The surface this nanobody covers lies on an RNA-binding S4 domain-containing protein from Bacteroidota. It runs across helices, short stretches of strand and the C-terminal tail, mixing leucines and phenylalanines with charged side chains.

Target sequence: MAENVRVDKWLWAVRIYKTRSQATDACRKGHISIGDLPVKPSRIVHAGETVKVRKDQVVRSFKVVKLAEKRMSAKFVLDFLEDVTPPEEREIIEMQKNMRWITREKGTGRPTKKDRRDLDEFFDF

Starting nanobody: QLQLVESGGGLVQAGGSMRLSCAASRNFVITISGWHRQAPGKQRELVAKIGGSSTDYADSVKGRFTISRDNTKNTVYLQMNSLKVEDTAVYYCAALVDVIDFLYWGQGTQVTVSS

This is the structural model for those sequences.
Amino acid sequence: MAENVRVDKWLWAVRIYKTRSQATDACRKGHISIGDLPVKPSRIVHAGETVKVRKDQVVRSFKVVKLAEKRMSAKFVLDFLEDVTPPEEREIIEMQKNMRWITREKGTGRPTKKDRRDLDEFFDF
Amino acid sequence: QLQLVESGGGLVQAGGSMRLSCAASRNFVITISGWHRQAPGKQRELVAKIGGSSTDYADSVKGRFTISRDNTKNTVYLQMNSLKVEDTAVYYCAALVDVIDFLYWGQGTQVTVSS
């Protein structure tokens, strides 16, 4: 039961970061903000708040729909947050991901993770 | 949950045209979308993909099929012209959602091309 959830734990629980340590470090580095203020890892997050996440040189914005204390499988994540990233940042994210795809189609290296290799397979001719 | 809702399939005569649509039920960043098809007795194959401003197609459909995207409607289209009996298949849309790098599939829609 999720009553008081730290922002770093929530970020990990909804799979924005792979590990608790990565989420905690992101907060300490000032990459996580709420209300345009960088937050400490221990900041309690509430439903309805918007968490901004600077990662990979873009800022994603997620409205908290539900709190979570345990890491969930990917298929449930979209029930716990809403992506409210502004259109300008969405375009940058799409360009970055598309450039990775163009590069991989030319035979450059594969992702190291098994799941990403499976995804690559579905979009190769 | 994100659902991909496909529409537009059905029966069409060879030489005809058909437009498939795939609408996402929620507004998430979708970094790449594609259409796959599976004909009886064959493996599922990628037909067309779109990411950012880039599109690409399987050789068998180049010049006949066009993939496009309307981000204001979270909808991806496949315009299929000059249809051949060989295009008969179940067509599936697929979308890669950015936030979790997770691949979503539609339920599939039957396209049948009669001679």

All structures and outcomes here come from computation, and none from measurement. Residues are numbered sequentially along each chain, without an antibody numbering scheme.

## Variant 1: V99S

In the binder's CDR3, V99 rests against target F62. What follows from V99S?

Prediction: The variant is expected to be a weaker binder than the start. Serine still reaches target F62, but a small hydroxyl side chain is probably a poorer partner for an aromatic ring than valine's methyl groups. V99 stays.

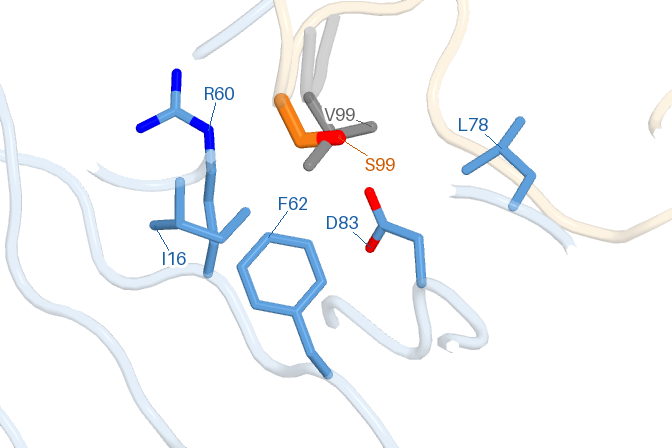
V99S, with the old side chain in gray, the new one in orange, and target residues including F62 and L78 in blue. The close-ups each come from a single predicted structure, whose polar contacts are dashed; the text goes by what most predictions agree on, which may be fewer bonds.

## Variant 2: F28Q and K49T

How does the starting binder respond to F28Q in CDR1 together with K49T in CDR2?

Prediction: The pair underperforms in silico and is dropped. F28 lies against target L78, L81, E82 and D83, whereas glutamine keeps only L78. K49 contacts target W101, F123 and F125, forms a salt bridge with E105 and hydrogen-bonds to the F123 backbone; threonine trades all this for contact with F122. Either substitution could account for the loss.

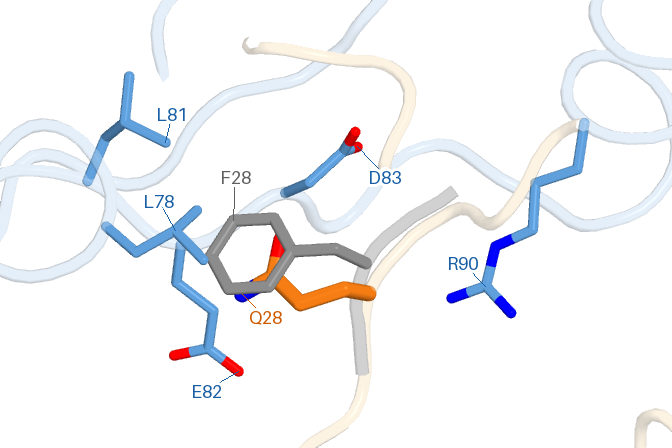
F28Q beside target L78, L81, E82 and D83.

## Variant 3: L96W

Does L96W, a larger side chain in the binder's CDR3, help or hurt?

Prediction: It is predicted to strengthen binding. Leucine touches target W101 and L119, while tryptophan meets D118 and F123, and binder V99 gains contact with target L81. The broad indole ring plausibly suits the aromatic surface near the target's C-terminus. This becomes the best design so far.

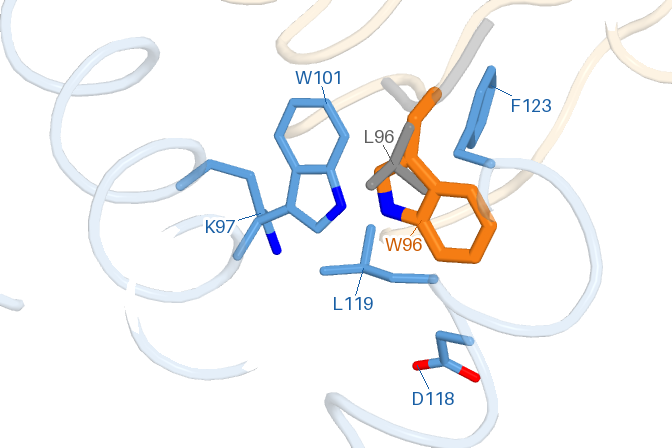
L96W among target W101, D118, L119 and F123.

## Variant 4: S54R

With W96 in place, what does S54R do in the binder's CDR2?

Prediction: Computed binding is essentially unchanged. Serine only grazes target N98; arginine reaches W101 and I102, and binder I32 picks up target L119. These added contacts bring no evident advantage, so S54 stays.

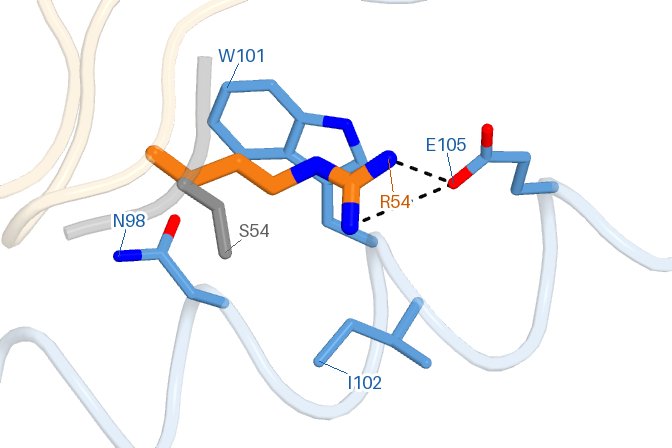
S54R near target N98, W101 and I102.

## Variant 5: I30N and V99K

What if the binder takes two polar substitutions, I30N in CDR1 and V99K in CDR3?

Prediction: The result is a large predicted loss, and neither is kept. Beforehand, I30 brushes target E94 and V99 sits against target F62 and L81. The variant cannot be placed reliably, so its contacts are unknown. A charge in that hydrophobic patch is a plausible cause, though I30N may contribute.

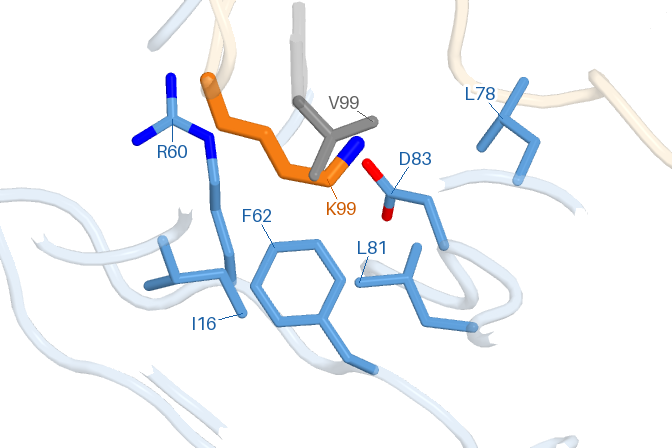
V99K with target R60, F62 and L81.

## Variant 6: W96D

How does the best design so far fare with W96D in CDR3?

Prediction: It is expected to be a much weaker binder. Tryptophan lies against target D118 and F123, and with aspartate no dependable arrangement emerges. Removing the ring and placing a negative charge near target D118 may both be costly. W96 remains.

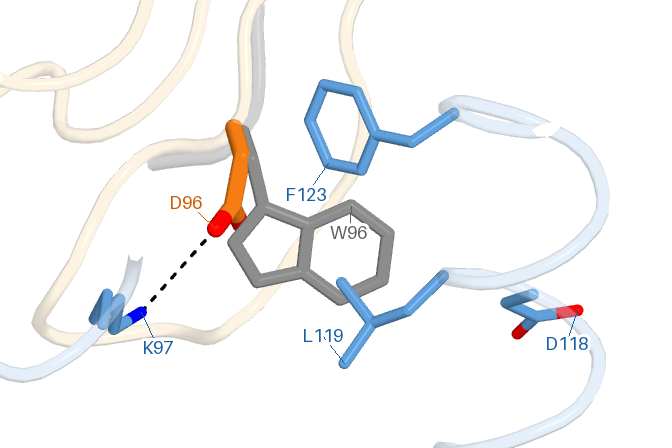
W96D alongside target D118, L119 and F123.

## Variant 7: F28V and G51H

F28V shrinks a side chain in the binder's CDR1, while G51H adds one in CDR2. What is the net effect?

Prediction: Together they are predicted to weaken binding greatly. Valine retains target L78 but loses L81, E82 and D83. Histidine contacts target K97 and N98 and bonds to the N98 backbone, where glycine uses its own backbone to bond to N98. Binder V29 also loses a hydrogen bond to target D83, and binder W96 loses target F123. Both substitutions are discarded, their separate costs unknown.

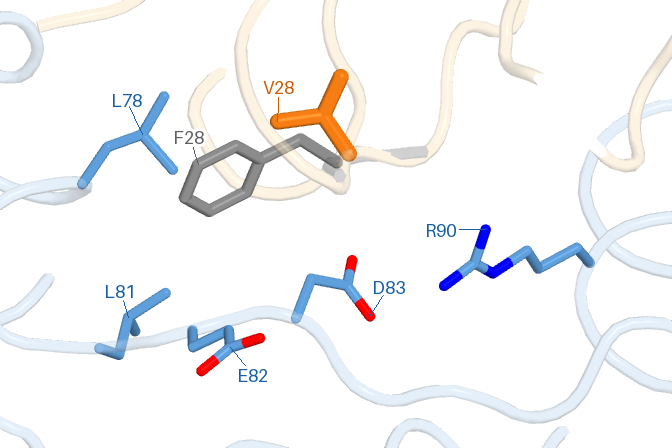
F28V next to target L78, L81, E82 and D83.

## Variant 8: T31I

Is anything gained or lost by making the binder's CDR1 more hydrophobic with T31I?

Prediction: This variant underperforms in silico, so T31 stays. Either side chain touches target K97. Binder D98 gains contact with target I93 and a salt bridge with K97, but also approaches the like-charged D83. Repulsion might outweigh those gains, though the contacts give no clear explanation.

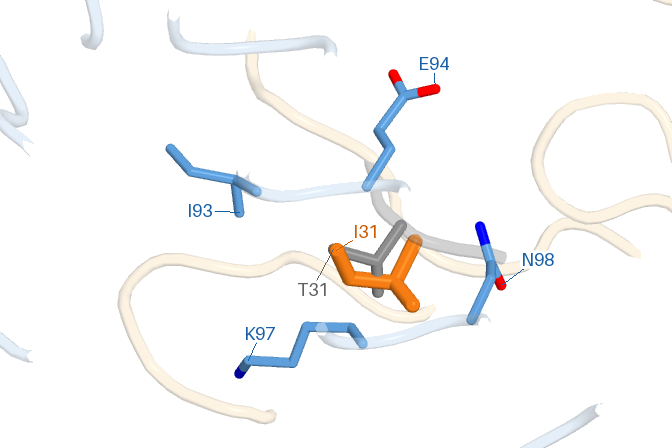
T31I with target I93, E94, K97 and N98.

## Variant 9: F102D

What happens when F102D swaps an aromatic ring for an acid in the binder's CDR3?

Prediction: The swap brings a predicted gain and joins W96 in the best design so far. Phenylalanine only skims target A74 at this stage, and aspartate has no persistent partner. Direct contacts do not explain the result; a largely exposed position may simply suit a polar residue.

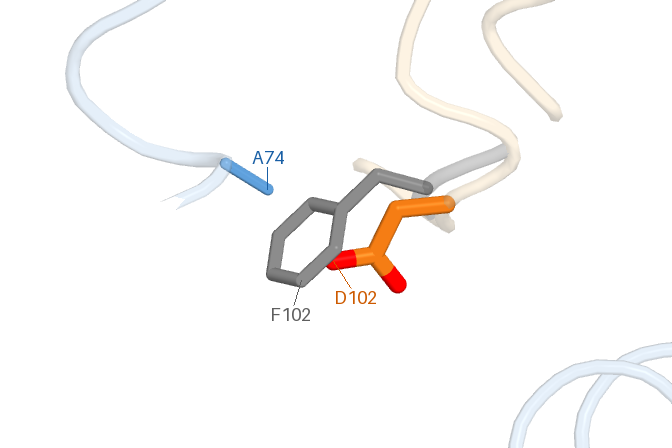
F102D near target A74.

## Variant 10: I32M and S54R

On the binder carrying W96 and D102, how does I32M in CDR1 combine with S54R in CDR2?

Prediction: The combination outperforms the best design so far in silico, and both are carried forward. Methionine keeps isoleucine's contact with target F123 but drops K97. Arginine exchanges serine's hydrogen bond to target N98 for contact with I102. New backbone hydrogen bonds, from binder T31 to target N98 and binder G52 to target E94, suggest that the loops settle better. S54R alone is neutral in an earlier design, but I32M is never tried alone, so the credit belongs to the pair.

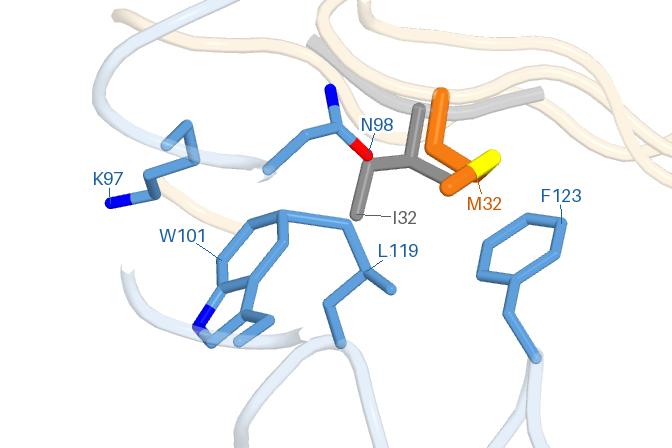
I32M among target K97, N98, W101 and F123.

## Variant 11: W96L

In this updated binder, what comes of restoring the CDR3 leucine with W96L?

Prediction: The reversal is predicted to weaken binding. Tryptophan spans target D118, L119 and F123, while leucine reaches only F123. The new backbone bonds of binder T31 and G52 disappear, and binder I100 loses target L78. W96 is retained, its breadth apparently useful in both settings.

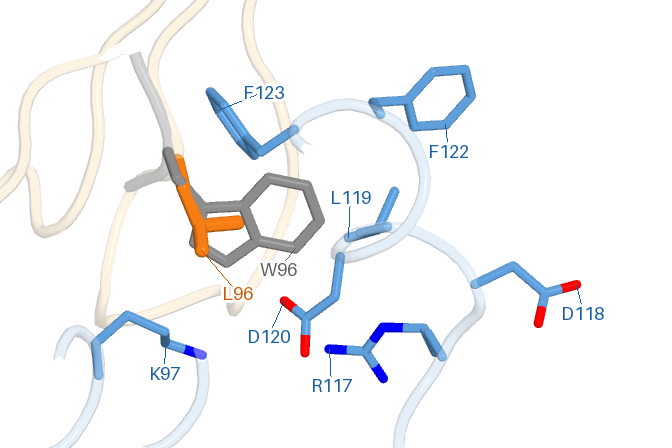
W96L beside target D118, L119, F122 and F123.

## Variant 12: V99Y

Binder V99 meets target F62 and L81. How does the larger, aromatic side chain of V99Y compare?

Prediction: It underperforms by a wide margin in silico and is set aside. Tyrosine keeps both contacts and adds target L78 and D83. However, binder F28 loses target L81 and D83, and binder N27 loses its backbone bond to target R90. The ring seems to compete with CDR1 for space, gaining contacts at its neighbors' expense.

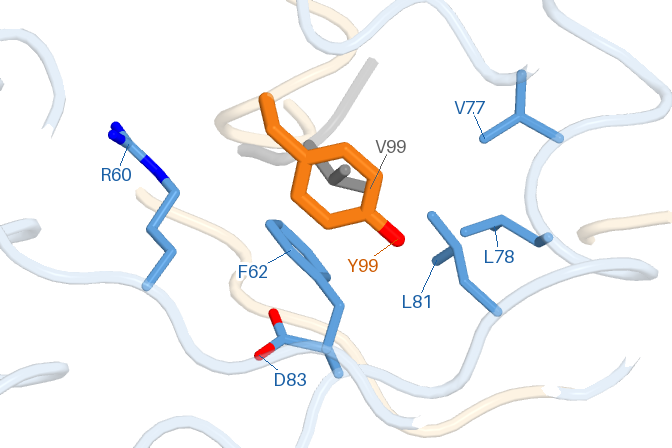
V99Y against target F62, L78, L81 and D83.

## Variant 13: A95V

What does a modest enlargement, A95V, do in the binder's CDR3?

Prediction: A weaker binder is expected, and A95 stays. Alanine and valine both make only glancing contact with target F123, so the interface contacts leave this loss unexplained.

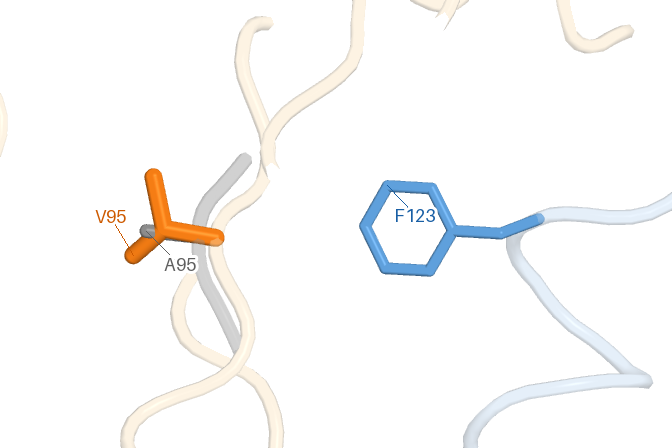
A95V with target F123.

## Variant 14: S33K and V99F

How does the binder fare with S33K in CDR1 and V99F in CDR3?

Prediction: The predicted loss is large, and neither is adopted. Position 33 exchanges a faint contact with target F123 for one with F122. Phenylalanine extends beyond valine's partners to target I16, R60, V77 and L78, and the whole binder shifts. New framework contacts form, but binder R26 loses its hydrogen bond to target L81, and binder N27 its bonds to target R90. The resemblance to V99Y suggests crowding, although S33K may share the blame.

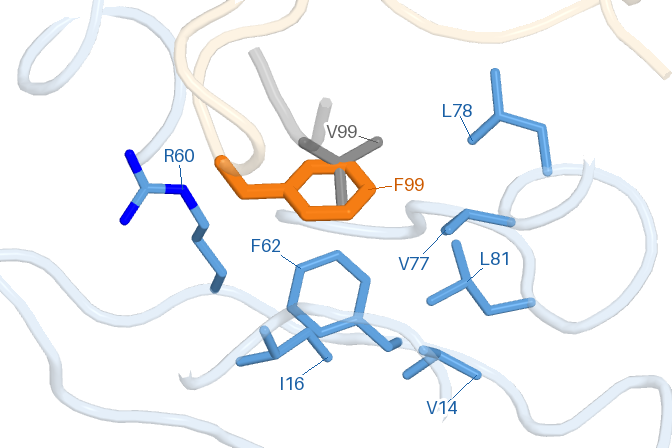
V99F surrounded by target I16, R60, F62, V77, L78 and L81.

## Variant 15: G51R and D102E

G51R adds a positive charge to the binder's CDR2, and D102E lengthens an acid in CDR3. Which way does the design move?

Prediction: The pair is predicted to weaken binding and is not kept. Glycine lightly touches target E94 and N98; arginine bonds to N98, contacts W101 and forms a salt bridge with E105. Unlike the unpartnered aspartate, glutamate reaches target A74 and pairs with K114. Yet binder T31 and G52 lose their backbone bonds to the target, which may matter more than the added salt bridges.

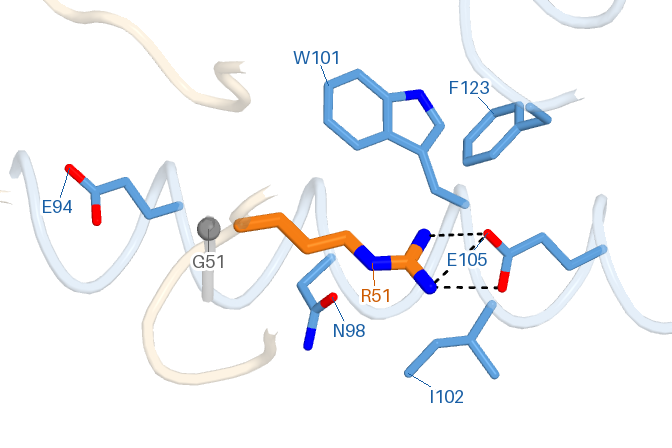
G51R near target E94, N98, W101 and E105.

## Variant 16: F28L

F28L keeps this binder CDR1 position hydrophobic but removes its ring. What is the outcome?

Prediction: It gives a predicted loss, so F28 stays. Phenylalanine rests on target L78, L81 and D83 and bonds through its backbone to R90, whereas leucine merely grazes L78, D83 and R90. Binder N27 gains target E82, but binder Q1, N27 and V29 lose backbone hydrogen bonds. The ring probably helps seat the surrounding loop.

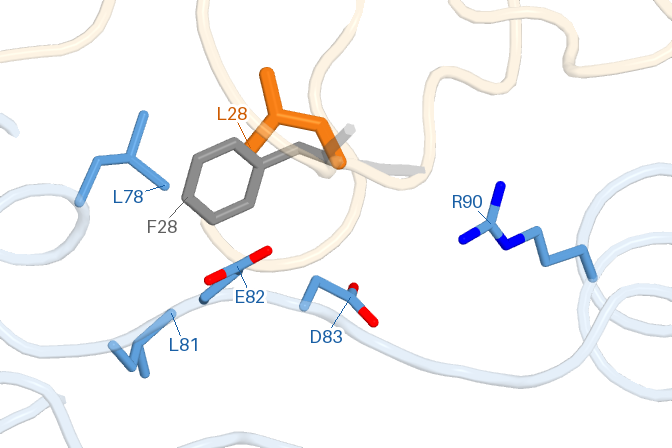
F28L beside target L78, L81, D83 and R90.

## What the target favors

The best design overall is variant 10, carrying I32M, S54R, L96W and F102D. It is expected to be a much stronger binder than the start, and its interface is modelled with confidence.

Final nanobody: QLQLVESGGGLVQAGGSMRLSCAASRNFVITMSGWHRQAPGKQRELVAKIGGSRTDYADSVKGRFTISRDNTKNTVYLQMNSLKVEDTAVYYCAAWVDVIDDLYWGQGTQVTVSS

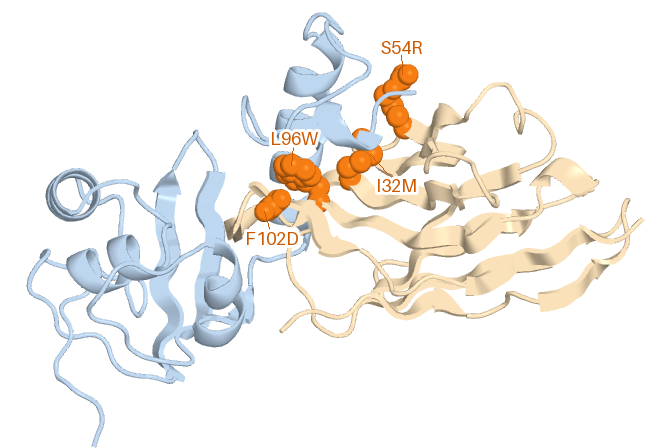
The final complex, with the target in pale blue, the binder in pale orange and the side chains that differ from the start as orange spheres.

On the target patch around F62, L78 and L81, the predictions favor phenylalanine at binder position 28 and a compact, nonpolar valine at 99. Against target D118, L119 and F123, they favor a broad tryptophan at binder position 96. The binder's M32 and R54 are favored as a pair, and aspartate is preferred to phenylalanine at 102. The modelled interface also uses binder K49 against the target's tail, and salt bridges from binder R69, D98 and D101 to target E94, R60 and K97, respectively, though none of these is tested alone.

In the binder, the predictions argue against smaller residues at 28 or 96, especially an acid at 96, against polar or bulky residues at 99, and against T31I and A95V. Large residues at 51 also look unfavorable, though they appear only in paired substitutions. Above all, the predictions discourage adding contacts at the cost of the hydrogen bonds that hold CDR1 and CDR2 against the target.